Designing a minibinder against a SiaC family protein

How can a small helical protein complement a surface that mixes acidic side chains, a lysine, small polar groups and aromatic rings? Each calls for a different partner, and any polar group that gives up its water needs something in return. That is the problem posed by this site on a bacterial SiaC family regulatory phosphoprotein domain-containing protein.

Target sequence: MENLIIEKTKSTPGINFDAASGLMQLKGESFPENVVKFYAPVIDWIKDYLSCETKEITLEFEIIYFNSSTSKVFMTIFDLLDEEVANGKSIKVKWLCDSENETAIECGEEFQEDVKLLPFEIETF

Starting binder, 65 residues: SPLKEVKESLATLDGLHYAAMKRGDKEAVRKVAAIKRILMQDYFYYEEQSKRRKAANGGEDDDDQ

The predicted pose of the binder on its target:
């Protein structure tokens, strides 16, 4: 299956999902006008990959700022992944934050508390 | 409706949050972020109630306000 590459904009993160390695990176800021339109291909790619994957999967979220509609989408993604881990898939999430970005760290901690089986690491730099 | 009101409040707080970040006002960021987290809980609550109402009404459509 092909890689998913979406260039970063002012209001949407860069997306770099690599099918060969199973590394899925989201980086930047997220406050799109149409959150469903932007994230639909992102979510569809993850679902398609998980339906035929053979590798350990790592998602890296390095999001400086995200609005409330994005937060809902992220929780939907993490719930999906949590179910896939329950079904035996090997998935982990890395939540990457500047150590001075207290809000991003706190949001990561809340996502970490909300997931059940999904390994969720918060990593500061 | 309560769901619509919470969504509108979150949209307003999103703007305030971003503006506070851009001007470097860390106290405003903390306060706005804390309020948004509370309202996100209300959002999930009212969204779940709306789904229950649709299920109980057999899928009658008047629902995505």

All structures and outcomes here come from a model's predictions, and none from experiment. Each variant is made from, and compared with, the best design so far, called the parent.

1. What does F44D do in the binder's second helix? Predicted binding is improved. Phe44 only grazes the target's Lys72, whereas Asp44 forms a salt bridge with it, so charge pairing is the likely benefit. Nearby, binder Met40 settles against that lysine and binder Tyr43 loses its hydrogen bond to it. The binder's His17 and Tyr18 also gain contacts with the target's Thr103 and Glu29, respectively. This variant becomes the parent.

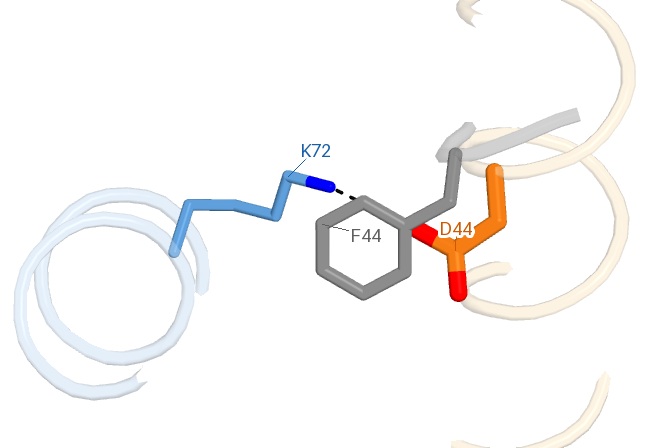
F44D beside target Lys72, with the old side chain in gray, the new one in orange and the target residue in blue. Dashes in these pictures mark polar contacts in a single prediction; the text goes by what most predictions agree on, which may be fewer bonds.

2. How does M21V, in the first helix, fare? It is predicted to diminish binding. Met21 rests against target Tyr65, which the shorter, branched valine hardly reaches. Binder Lys26 replaces Arg30 as the partner of target Glu102, and the new His17 and Tyr18 contacts disappear. Lost packing is a plausible cause, and Met21 stays.

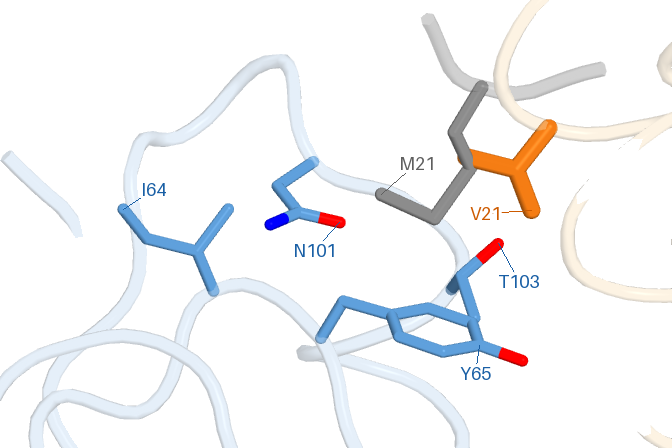
M21V with target Ile64, Tyr65, Asn101 and Thr103.

3. What follows from D14T in the first helix? Predicted binding is greatly reduced, and the model cannot place the binder reliably. Asp14 lies against target Asn67 and Ser68, hydrogen bonds to the side chain and backbone of Ser68, and makes a backbone hydrogen bond with target Tyr65. Threonine probably cannot reproduce the carboxylate's part in this network, so Asp14 is kept.

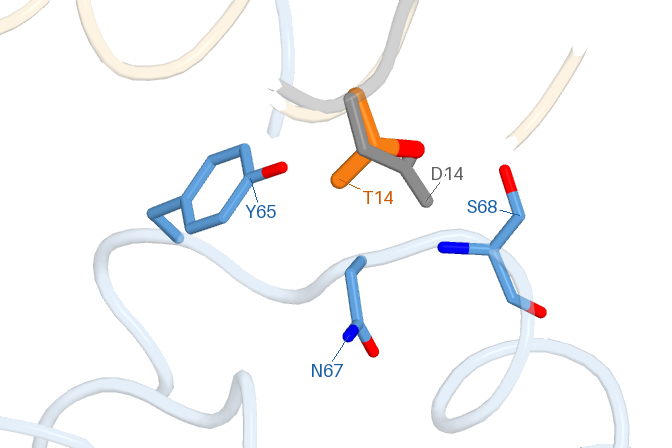
D14T laid onto the parent's pose, with target Tyr65, Asn67 and Ser68.

4. What is the effect of Y18R in the first helix? By the model, this variant is less likely to bind. Arginine turns a hydrogen bond with target Glu29 into a salt bridge and still lies against target Phe31 and Tyr65. However, binder Lys22 loses its own bridge to Glu29, so the new charge pair may merely displace an existing one. The parent stands.

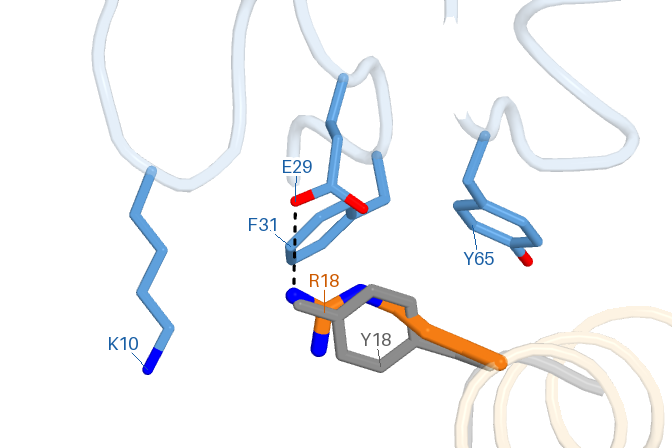
Y18R among target Lys10, Glu29, Phe31 and Tyr65.

5. What happens with L10Y, earlier in that helix? Predicted binding falls sharply. Leu10 sits against target Ser68, while the tyrosine variant has no dependable modelled placement. The larger ring may crowd the serine that binder Asp14 also engages, though there are no new contacts to confirm this. Leu10 remains.

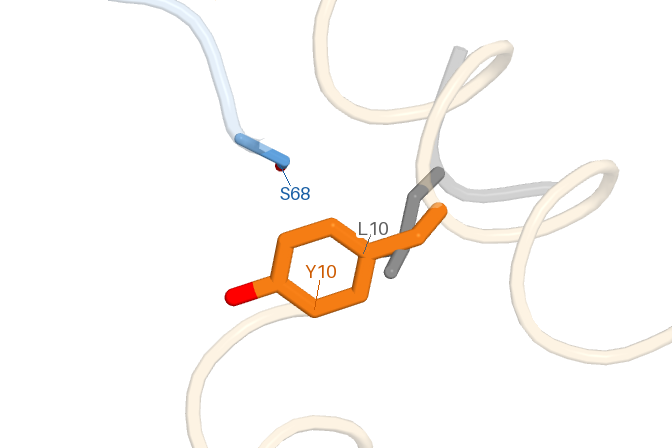
L10Y superimposed on the parent's pose near target Ser68.

6. How does Y43W change the second helix's fit? It is predicted to boost binding. Tyr43 leans on target Lys72 alone, whereas tryptophan also covers target Ser68 and Ser69. Its broad indole ring probably suits the surface formed by small serines and the lysine's hydrocarbon stem. The mutation joins F44D in the parent.

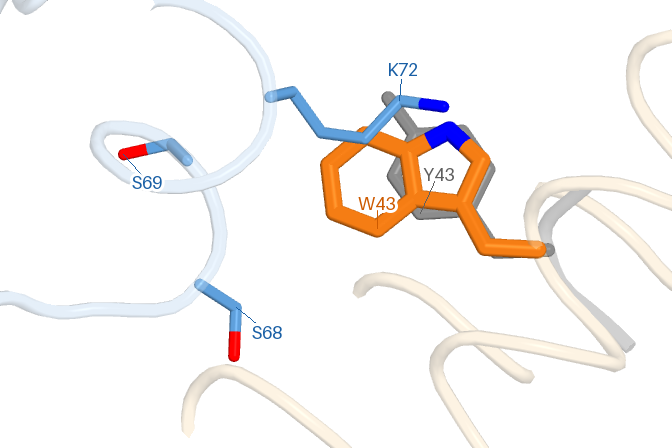
Y43W with target Ser68, Ser69 and Lys72.

7. What comes of R37Y in the second helix? Predicted binding is reduced. Arg37 forms salt bridges with target Glu106 and Glu110, while tyrosine retains only the packing against Glu110. This acidic patch seems to reward positive charge beyond simple contact, and Arg37 is retained.

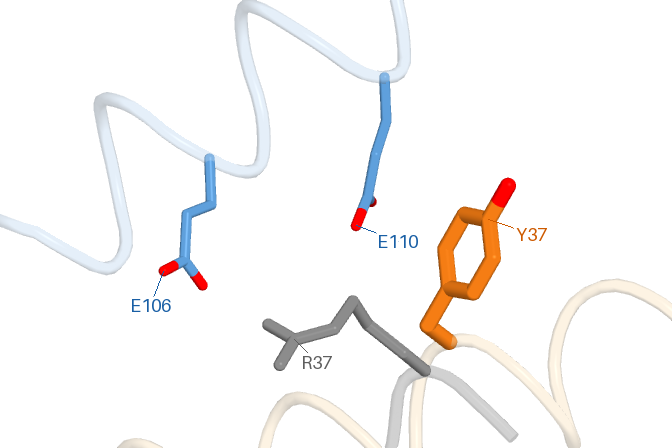
R37Y facing target Glu106 and Glu110.

8. What about the neighboring mutations W43D+D44T? The model makes this variant far less likely to bind. The salt bridge to target Lys72 moves from position 44 to 43, Thr44 makes no lasting contact, and the tryptophan's packing vanishes. Binder Lys7 also ends up near the like charge of Lys72. Any of these could contribute, and neither mutation is kept.

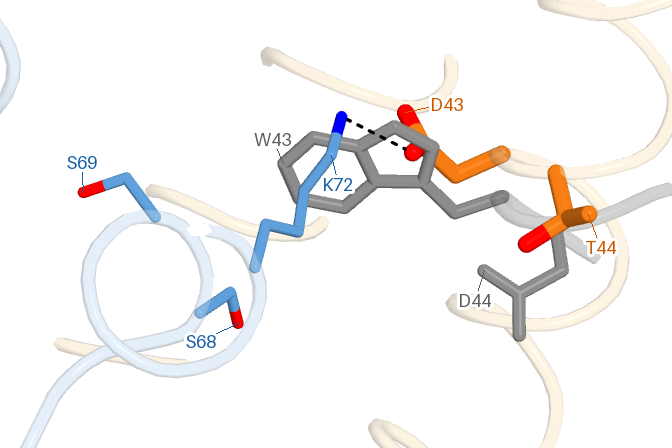
W43D+D44T with target Ser68, Ser69 and Lys72.

9. How does H17Q+A33R, with a mutation in each helix, compare? Predicted binding is improved. Ala33 scarcely reaches target Thr103, but Arg33 lies along it and forms salt bridges with target Glu106 and Glu110. Gln17 gives up most of the histidine's contact with target Tyr65. Elsewhere, binder Lys26 pairs with target Glu102, while binder Lys22 and Met40 let go of target Glu29 and Ser68, respectively. The added charge pairing is an appealing explanation, but neither mutation is tested alone. Both are carried forward.

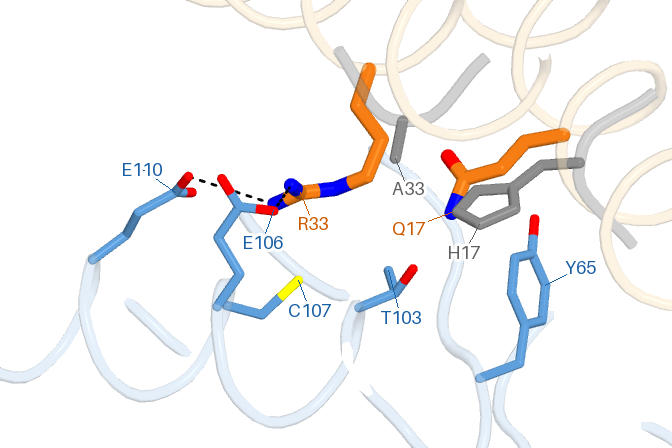
H17Q+A33R with target Tyr65, Thr103, Glu106, Cys107 and Glu110.

10. What does Y18R+K26R do to this parent? Predicted binding is essentially unchanged. Tyr18 now contacts only target Tyr65, and arginine adds target Phe31 and a salt bridge to Glu29. In the second helix, Arg26 preserves the bridge to target Glu102, while binder Met21 picks up target Thr103. As in variant 4, an extra salt bridge at position 18 brings no evident gain. Neither mutation is adopted.

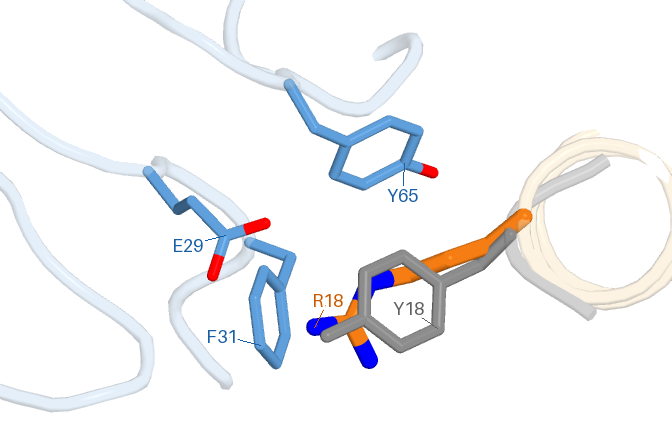
Y18R with target Glu29, Phe31 and Tyr65.

11. Where does V29Y+W43Y, both in the second helix, lead? It is predicted to diminish binding greatly. Tyr29 makes fuller contact with target Thr103 than valine does, but binder Arg33 loses its hold on that threonine. Tyr43 keeps target Lys72 and gives up Ser69. New bridges from binder Arg30 to target Glu102 and Glu106 do not compensate. Variant 6 suggests that removing tryptophan explains some of the loss, but Tyr29's share is unknown. Both mutations are dropped.

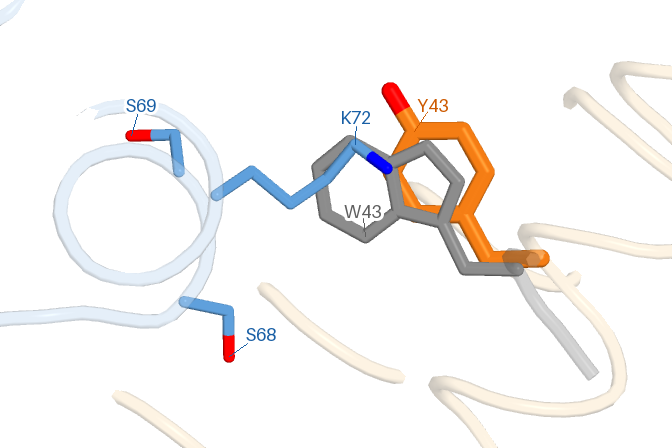
W43Y beside target Ser68, Ser69 and Lys72.

12. What does K26R do alone? The variant is about as likely to bind as the parent, by the model. Either side chain forms a salt bridge with target Glu102, suggesting that the shape of the positive group matters little here. Lys26 stays.

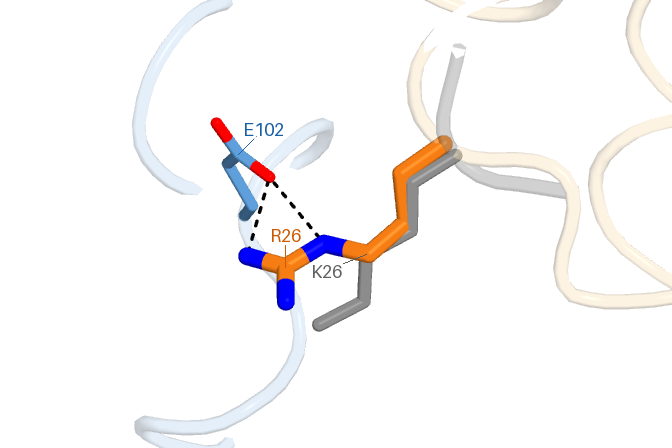
K26R opposite target Glu102.

13. How does the design respond to Y45F in the second helix? Predicted binding holds about level. Neither ring makes a persistent contact with the target, so the hydroxyl presumably contributes little to the interface. The parent keeps Tyr45.

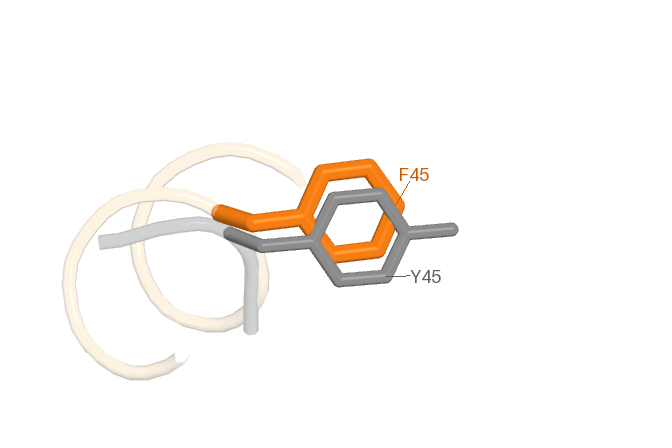
Y45F, with no target residue close enough to be drawn.

14. What results from G15A in the first helix? There is no real change in predicted binding. Alanine generally favors a helix more than glycine does, but no benefit shows here, and neither residue steadily engages the target. Gly15 remains.

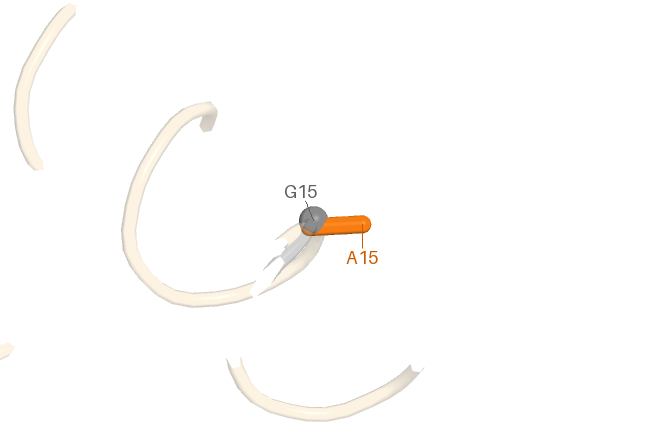
G15A, with no target residue within drawing distance.

15. How does M21Q turn out? Predicted binding is about the same. Methionine's contact with target Tyr65 gives way to glutamine's with target Thr103. Taken with M21V, this suggests that position 21 needs enough length to reach a partner, whether the side chain is polar or not. Met21 is retained.

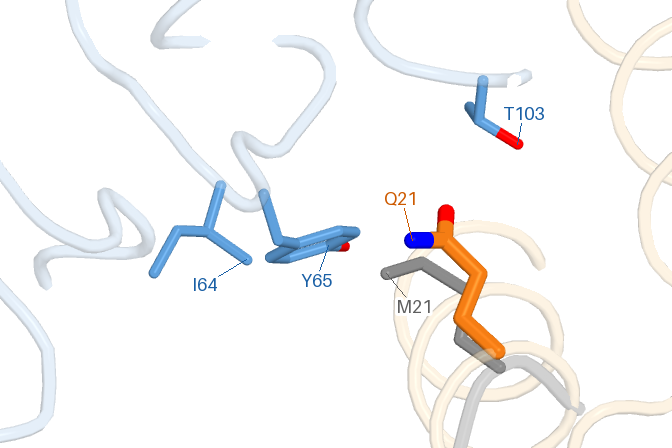
M21Q near target Ile64, Tyr65 and Thr103.

16. What is the outcome of Y18L? It leaves predicted binding roughly unchanged. Leucine rests on target Tyr65 as tyrosine does, although binder Arg33 slips away from target Thr103. In this parent, nonpolar bulk at position 18 appears to serve without an aromatic ring. The mutation is not taken up.

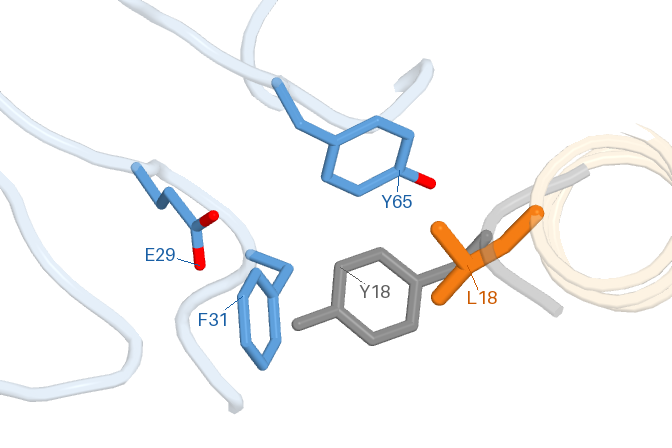
Y18L with target Glu29, Phe31 and Tyr65.

17. What happens with D14V? The variant is far less likely to bind, by the model, which finds no trustworthy arrangement for the complex. Valine's side chain cannot make the aspartate's hydrogen bonds to target Ser68. Together with D14T, this points to a need for the carboxylate, although both replacements also branch close to the backbone and may fit poorly. Asp14 stays.

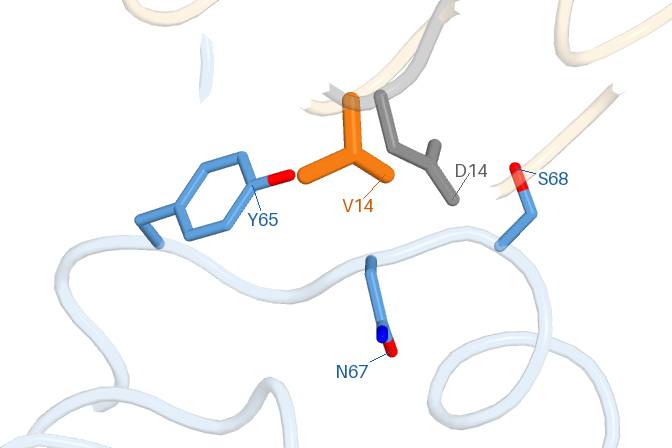
D14V overlaid on the parent's pose, with target Tyr65, Asn67 and Ser68.

18. How does V29A+D44S perform? Predicted binding is reduced. Ala29 loses the valine's faint touch on target Thr103, and Ser44 only brushes target Lys72 where aspartate forms a salt bridge. Binder Arg37 gains packing against target Glu110. The missing bridge is the likelier cause, in keeping with variant 1, but the mutations are not separated. The parent is kept.

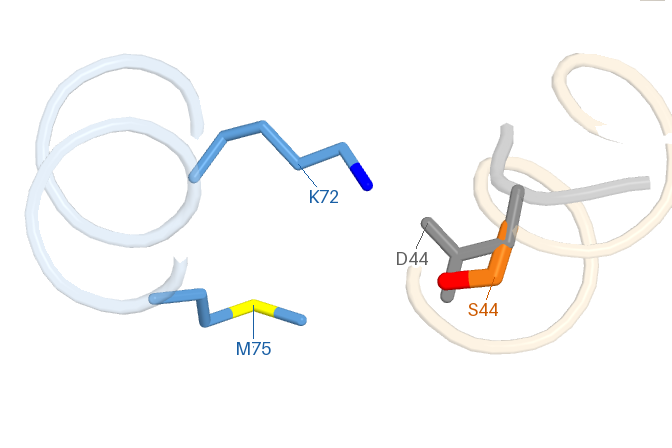
D44S with target Lys72 and Met75.

19. What does K36Y+W43Q do in the second helix? It is predicted to diminish binding severely, leaving the binder's position uncertain. In the parent, Lys36 just skims target Ser68, while Trp43 covers target Ser69 and Lys72. Losing the indole fits the earlier results at position 43, but a bulky Tyr36 could also interfere. Neither mutation is kept.

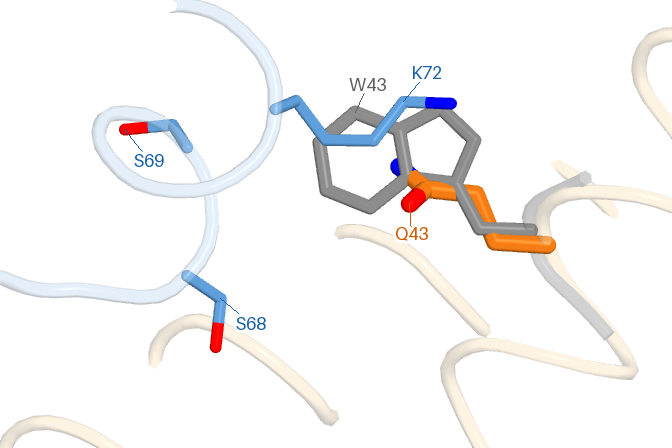
W43Q placed on the parent's pose, with target Ser68, Ser69 and Lys72.

The best design overall is variant 9, which carries H17Q+A33R+Y43W+F44D. Its predicted binding is greatly improved over the start, and the model is confident in its interface.

Final sequence: SPLKEVKESLATLDGLQYAAMKRGDKEAVRKVRAIKRILMQDWDYYEEQSKRRKAANGGEDDDDQ

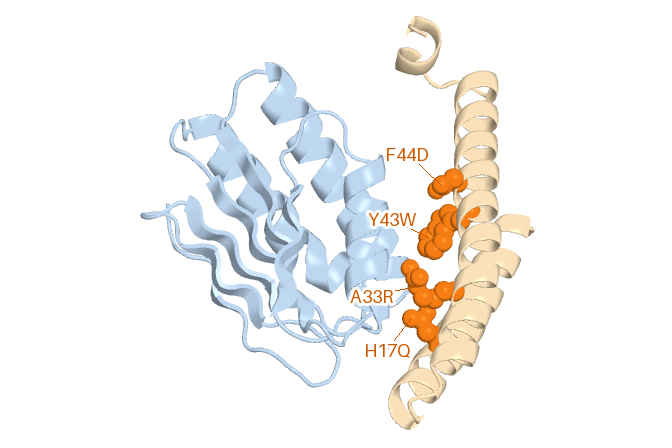
The final complex, with the target in pale blue, the binder in pale orange and the side chains that differ from the start as orange spheres.

On the binder's first helix, the predictions favor Asp14 for its hydrogen bonds around target Ser68, with Leu10 beside it. Positions 18 and 21, which meet target Tyr65, are more forgiving: leucine serves at 18 and glutamine at 21.

On the second helix, they favor matching the target's charges. Binder Lys26, or arginine in its place, pairs with target Glu102, while binder Arg33 and Arg37 face the patch formed by target Glu106 and Glu110. Target Lys72 receives both packing, from binder Met40 and the broad ring of Trp43, and negative charge, from binder Asp44 and Glu47.

The predictions argue against threonine or valine at binder position 14, tyrosine at 10 or 37, and valine at 21, and they show no advantage for arginine at 18. Every variant that removes Trp43 or Asp44 also has reduced predicted binding, though always with a second mutation present, so the model favors keeping that large ring and its acidic neighbor together against the target's lysine.